# Editing a nanobody against bacterial thioredoxin

Target, bacterial thioredoxin: MAQYTIPITDATFEAEVLQSELPVLVDFWAPWCGPCRMIGPVLEEYARDNAHRIKIVKLNVDEEQQWAGRFGVMSIPTMILFHKGKPVGQLVGFRPKHEMYRILDSALDKLETA

Starting nanobody: DVQLVESGGGLVQAGGSLRLSCAASGFTFSSYNMYWGRQAPGKGREWVSGISKSGLLTAYASSVKGRFTISRDNAKNTLYLQMNNLKPEDTALYYCARADKKDYDDDYSYYWGQGTQVTVSS

The predicted pose of the binder on its target:
Amino acid sequence: MAQYTIPITDATFEAEVLQSELPVLVDFWAPWCGPCRMIGPVLEEYARDNAHRIKIVKLNVDEEQQWAGRFGVMSIPTMILFHKGKPVGQLVGFRPKHEMYRILDSALDKLETA
Amino acid sequence: DVQLVESGGGLVQAGGSLRLSCAASGFTFSSYNMYWGRQAPGKGREWVSGISKSGLLTAYASSVKGRFTISRDNAKNTLYLQMNNLKPEDTALYYCARADKKDYDDDYSYYWGQGTQVTVSS
């Protein structure tokens, strides 16, 4: 079945993130990062429940370092919310599902009312 | 042979600090991502903190974020964990590990040391 979070690369970042019509949450992660692996299923569920509001993409920073470097990502997991090609919010570190939902819902609500 | 030897553990009061070291040999240290794990008595292993091969990216379990700092010195083949504001809950055997695979779910491939004991008294 289709995955609701989309793996991306440095080569596809501009098209998938900067040129997206929807807000995009970029999950900067790596396989060796325990908390990154814990948050993945939470983001998958959120993306499924909210596909009409947000696109969620995953960038493996072990393989893809250009955009992580450009945004100064020094700690993972880091999630950066983009809207109309601009970073508009950032979350660093693991959050439990209910807190993640509250943070993302609030962020999207603000974008929709601004 | 891959060897990882931890040191720097000990008994410390709550609120105190310790610095753990992990001396690596038998492989090209600078080519591998590394992490620290811990195991408290009667509990399973807990992933604590990881660092990329270059040292530019770090990650922390939420229970230690803001208190622990992972670092590495690739010239000395040594991994470090600076532990500040220690709590009784941090009491555990601490071990360093080499991350060999992109897919973390294949855990059997990890190499780890014998560990160094950290005991935090209240």

The site on thioredoxin comprised the segment around Trp32 and Cys33, a neighbouring patch around Val61 and Asp62, and the loop from Val73 to Ile76. Residues are numbered sequentially along each chain, not by an antibody scheme. All structures and changes in binding were computed predictions, and none was measured experimentally.

In the starting nanobody, Asn33 of CDR1 lay against target Trp32 and hydrogen-bonded to target Asp62. Framework Trp47 covered target Cys33, Gly34 and Pro35 and hydrogen-bonded to the backbone of target Trp32. CDR2 residues Leu57, Thr58 and Ala59 ran alongside the target loop, and Tyr104 of CDR3 met target Arg37.

## The CDR loops around the site

Round 1 combined Ser52Phe in CDR2 with Tyr104Glu in CDR3, and predicted affinity fell. Ser52 had only grazed target Trp32, while Tyr104 had rested against target Arg37. The variant could not be placed reliably on the target. Crowding near Trp32 and loss of aromatic packing were both plausible causes, and neither edit was kept.

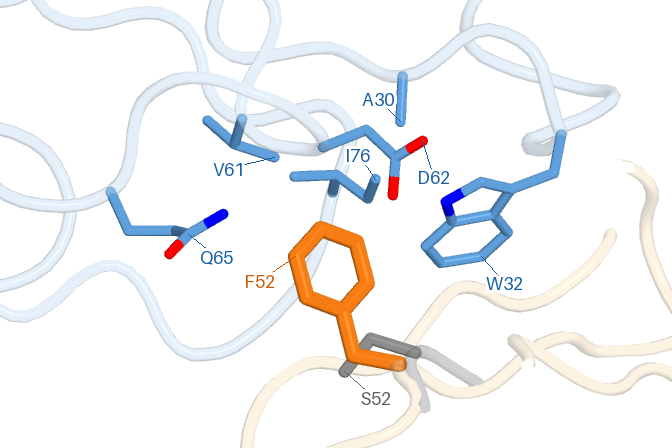
Ser52Phe near target Trp32, Val61 and Asp62, with the old side chain in gray, the new one in orange and target residues in blue. Here and below, any dashes link polar atoms that lie close in one sampled model; a bond that most other predictions lack is treated as absent in the text.

In round 2, Asn33Arg and Thr58Phe together ranked far worse than the parent sequence, the best design up to that point. Asn33 had bonded to target Asp62, and the Thr58 backbone to target Met74 and Ile76. No dependable complex emerged. Although arginine can pair with aspartate, it may have been too long for this space; its effect was not separated from that of Phe58.

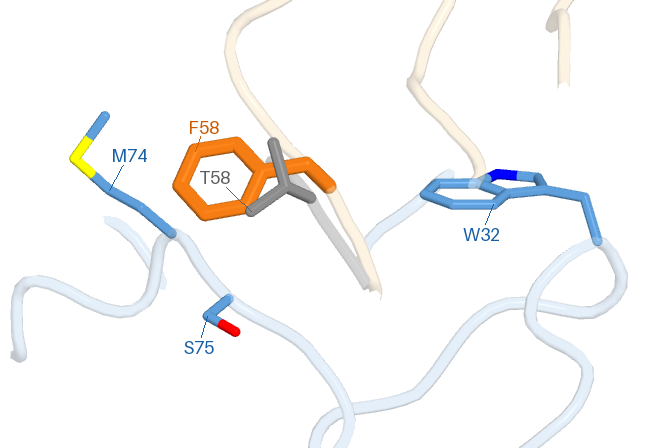
Thr58Phe beside target Trp32, Met74 and Ser75.

Round 3 introduced Leu56Asn in CDR2 and left predicted affinity about the same. Both side chains only brushed target Met74, suggesting that this position mattered little. A hydrogen bond appeared between binder Tyr108 and target Arg37 without evident benefit, and the edit was not retained.

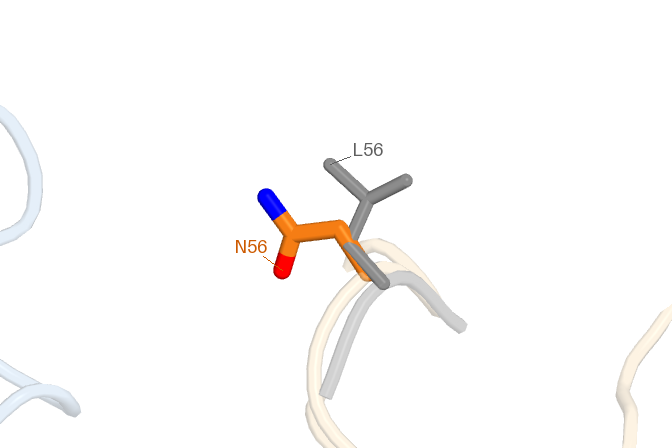
Leu56Asn, with no target residue near enough to be drawn.

With Ala99Gly in CDR3, the round 4 design was expected to be a weaker binder. Ala99 had made marginal contact with target Trp32, and the variant's placement was uncertain. Removing the methyl group may have cost a little packing or made the loop more flexible.

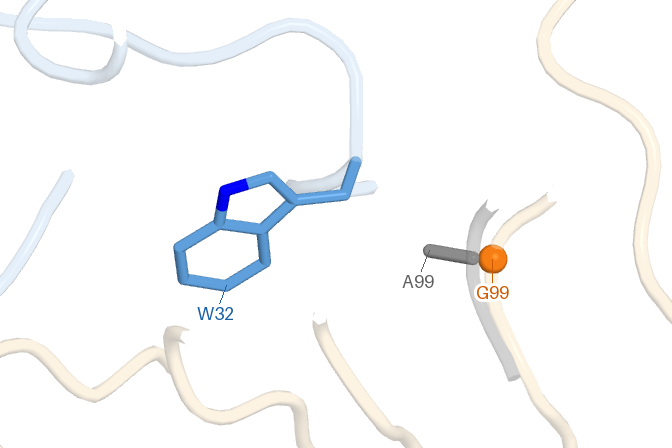
Ala99Gly next to target Trp32.

Round 5 tested Leu56Phe, which ranked about level with the parent sequence. The ring lay against target Met74 more fully than leucine had, but the added contact brought no clear advantage, and leucine stayed.

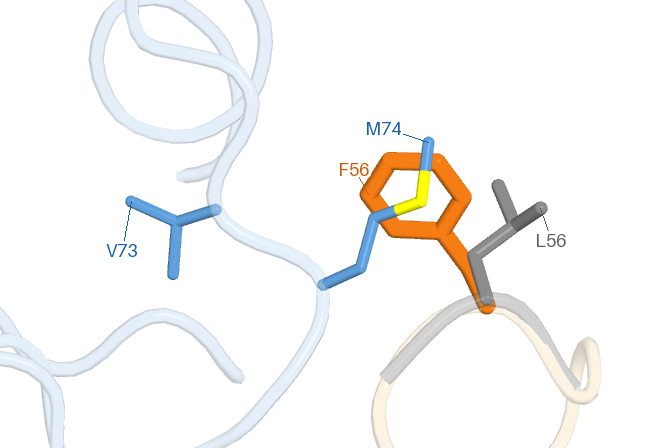
Leu56Phe with target Val73 and Met74.

Predicted affinity was essentially unchanged by Asp100Glu in round 6. Neither side chain at this CDR3 position made a persistent target contact, so lengthening it while keeping its charge presumably altered little. The starting design remained the parent sequence.

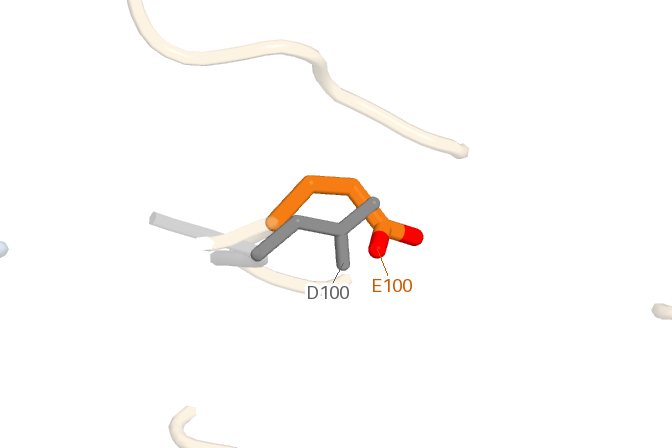
Asp100Glu, with no target residue within drawing range.

## The target patch between Trp32 and Met74

Round 7 made Leu57Trp in CDR2, and the design ranked worse. Leucine had occupied a hydrophobic patch formed by target Trp32, Val61, Val73 and Met74. Tryptophan gave no trustworthy bound arrangement, possibly because its fused rings were too bulky for the patch.

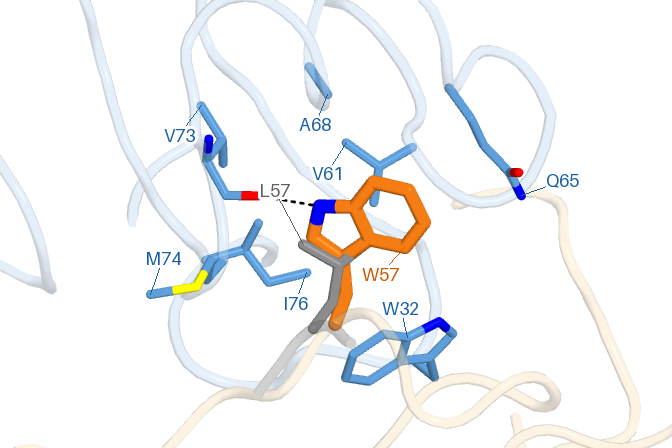
Leu57Trp among target Trp32, Val61, Val73 and Met74.

In round 8, Leu57Phe raised predicted affinity. Phenylalanine kept leucine's contacts and also reached target Gln65 and Ala68 in the adjoining helix. A single flat ring appeared to fill the patch more completely than leucine without demanding as much room as tryptophan. The edit was carried forward.

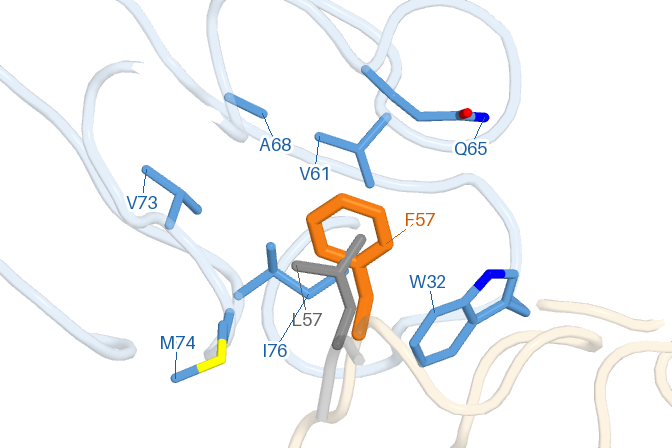
Leu57Phe among target Trp32, Val61, Gln65, Ala68, Val73 and Met74.

## Target Pro31, Trp32 and the Met74 loop

Round 9 added Ala99Phe, giving a design expected to be a stronger binder. Where alanine had scarcely reached target Trp32, phenylalanine packed against both that residue and target Pro31. Proline and tryptophan offer good surfaces for an aromatic ring, which probably explained the gain. This design became the parent sequence.

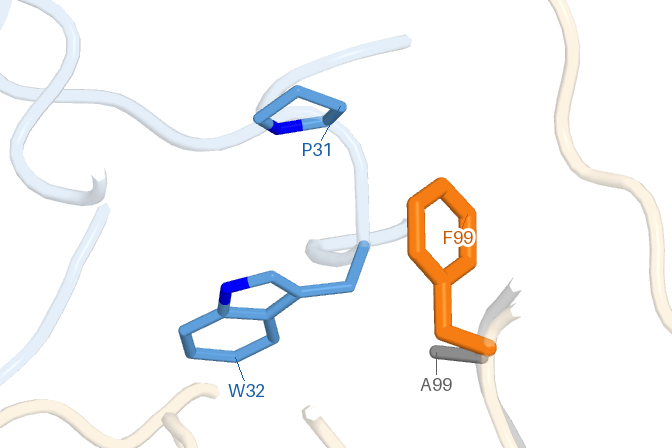
Ala99Phe beside target Pro31 and Trp32.

Round 10 paired Thr58Tyr with Phe99Asp, and predicted affinity rose. Tyr58 preserved the backbone hydrogen bonds to target Met74 and Ile76 and added packing against target Met74 and Ser75. Asp99 still touched target Trp32, but lost target Pro31 and brought a negative charge close to target Asp62. Binder Ser52 and Phe57 also lost contact with target Trp32. The tyrosine's packing may have outweighed these apparent costs, although neither edit was tested alone. Both were carried forward.

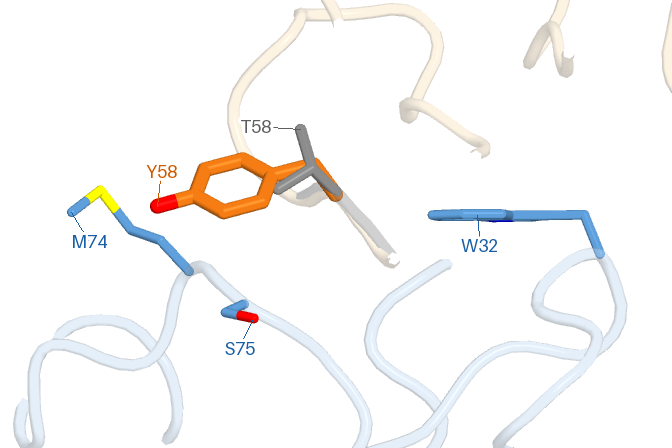
Thr58Tyr with target Trp32, Met74 and Ser75.

## Binder positions surrounding target Trp32

Gly50Tyr, made in CDR2 in round 11, ranked far worse than the new parent sequence. Gly50 had sat just within reach of target Trp32, and the variant yielded no reliable complex. A large ring probably could not fit where glycine had left room for the target.

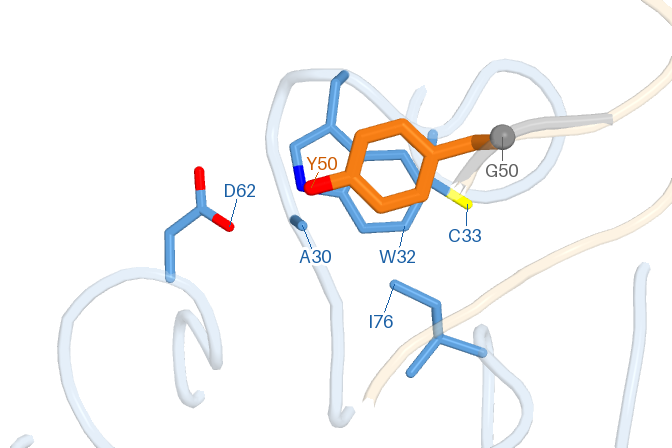
Gly50Tyr overlaid on the parent's pose, near target Trp32, Cys33, Asp62 and Ile76.

In round 12, predicted affinity fell sharply with Asn33Phe. The ring touched target Trp32 and Asp62 but could not reproduce asparagine's hydrogen bond to the latter. Binder Asp99 lost contact with target Trp32, while binder Ser52 and Phe57 regained it and binder Tyr108 met target Arg37. The extra packing apparently did not make up for placing a nonpolar ring against a carboxylate that had lost its partner.

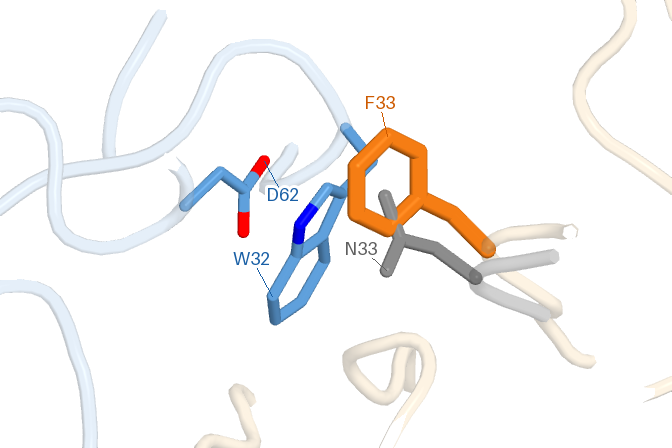
Asn33Phe next to target Trp32 and Asp62.

Round 13 tried Phe57Tyr, with little change in predicted affinity. Tyrosine contacted target Val61, Gln65, Ala68, Val73 and Met74, as phenylalanine had. The shared ring seemed to be what mattered, with the hydroxyl merely tolerated, and Phe57 was retained.

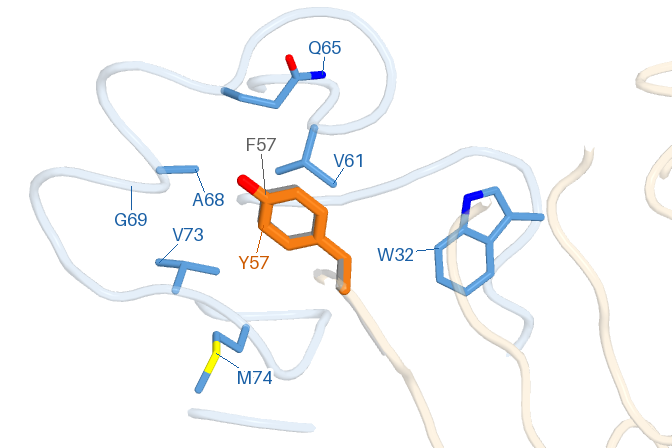
Phe57Tyr among target Val61, Gln65, Ala68, Val73 and Met74.

The round 14 design, carrying Gly50Lys, was expected to be a much weaker binder. Glycine's glancing contact with target Trp32 gave way to a complex too uncertain to interpret. Lysine probably introduced both excess bulk and a charge that was costly to bury.

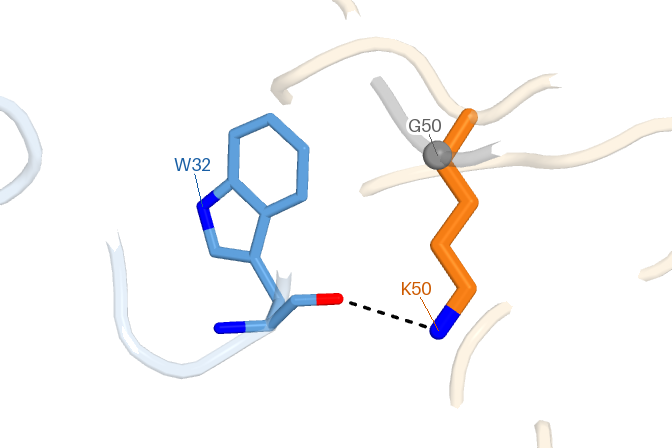
Gly50Lys beside target Trp32.

Round 15 combined Tyr58Met with Tyr104Trp, and predicted affinity was far lower. Met58 kept the backbone bonds and the packing with target Met74 but lost target Ser75. Tyr104 had by this stage lain against target Pro31 and Trp32, whereas Trp104 met target Trp29, Pro31 and Arg37. Binder Ala59 gained contact with target Trp32, and binder Lys65 hydrogen-bonded to target Ser75. Loss of either tyrosine's packing could have contributed, but the contacts did not clearly explain so large a fall.

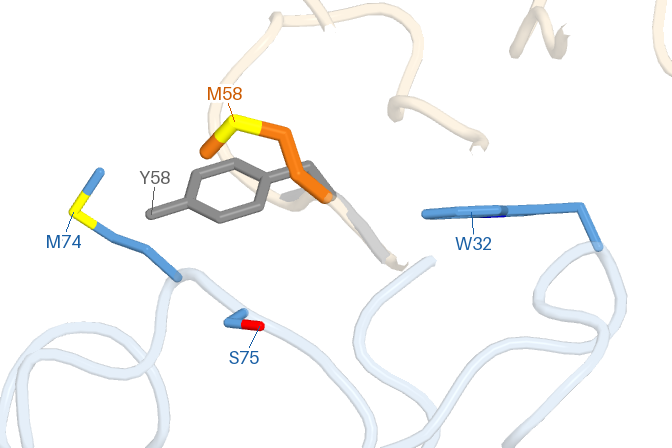
Tyr58Met with target Trp32, Met74 and Ser75.

In round 16, Gly50Val ranked far worse. Valine packed against target Trp32, as did binder Ser52 and Phe57, and binder Tyr35 gained a hydrogen bond to that residue's backbone. However, binder Asn33 lost its bond to target Asp62, and binder Trp47 lost both its bond to the target Trp32 backbone and its contact with target Cys33. Even a modest side chain seemed to disturb the fit, consistent with a lack of space for tyrosine and lysine as well.

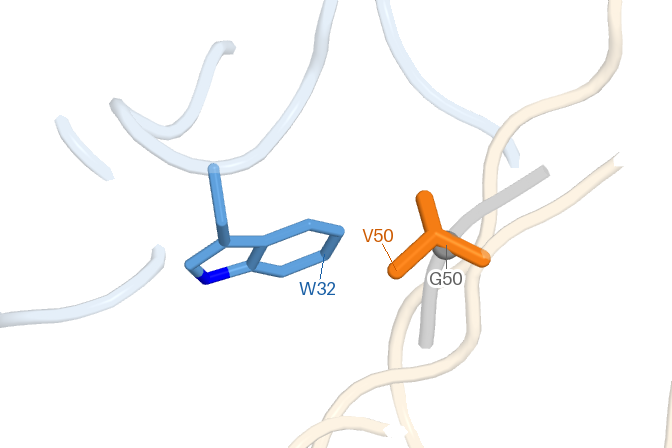
Gly50Val next to target Trp32.

## The assembled interface

The best design came from round 10 and ranked far better than the start, from which it differed by Leu57Phe, Thr58Tyr and Ala99Asp. Its interface was predicted with confidence and also included a hydrogen bond from framework Lys65 to the backbone of target Val92.

Final nanobody: DVQLVESGGGLVQAGGSLRLSCAASGFTFSSYNMYWGRQAPGKGREWVSGISKSGLFYAYASSVKGRFTISRDNAKNTLYLQMNNLKPEDTALYYCARDDKKDYDDDYSYYWGQGTQVTVSS

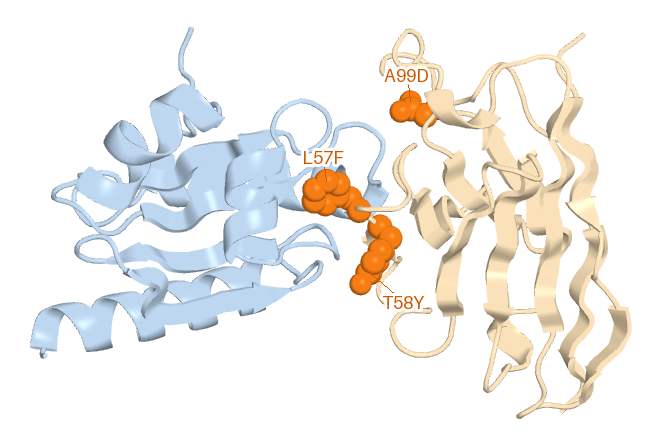
The whole final complex, with thioredoxin in pale blue, the nanobody in pale orange and side chains that differ from the start as orange spheres.

The predictions favored a binder that left room for target Trp32 and preserved the hydrogen bonds around it. On the nanobody, that meant glycine at position 50 and a small polar partner for target Asp62 at position 33. Binder Trp47 and Ala59 supplied packing around target Cys33, although neither was varied.

Along CDR2, the predictions favored a single aromatic ring at position 57, either phenylalanine or tyrosine, to fill the hydrophobic patch. Tyrosine at 58 combined backbone pairing with side-chain packing, and tyrosine at 104 in CDR3 covered target Pro31 and Trp32, but the evidence for both came from paired edits. At binder position 99, phenylalanine ranked above alanine and glycine below it, while the separate effect of aspartate remained unknown. Binder positions 56 and 100 were indifferent to the edits tried.

The binder changes to avoid, on these predictions, were a side chain at 50, a bulky replacement at 33, tryptophan at 57 and glycine at 99. Added packing was not favored when it came at the expense of the hydrogen bonds around target Trp32 and Asp62.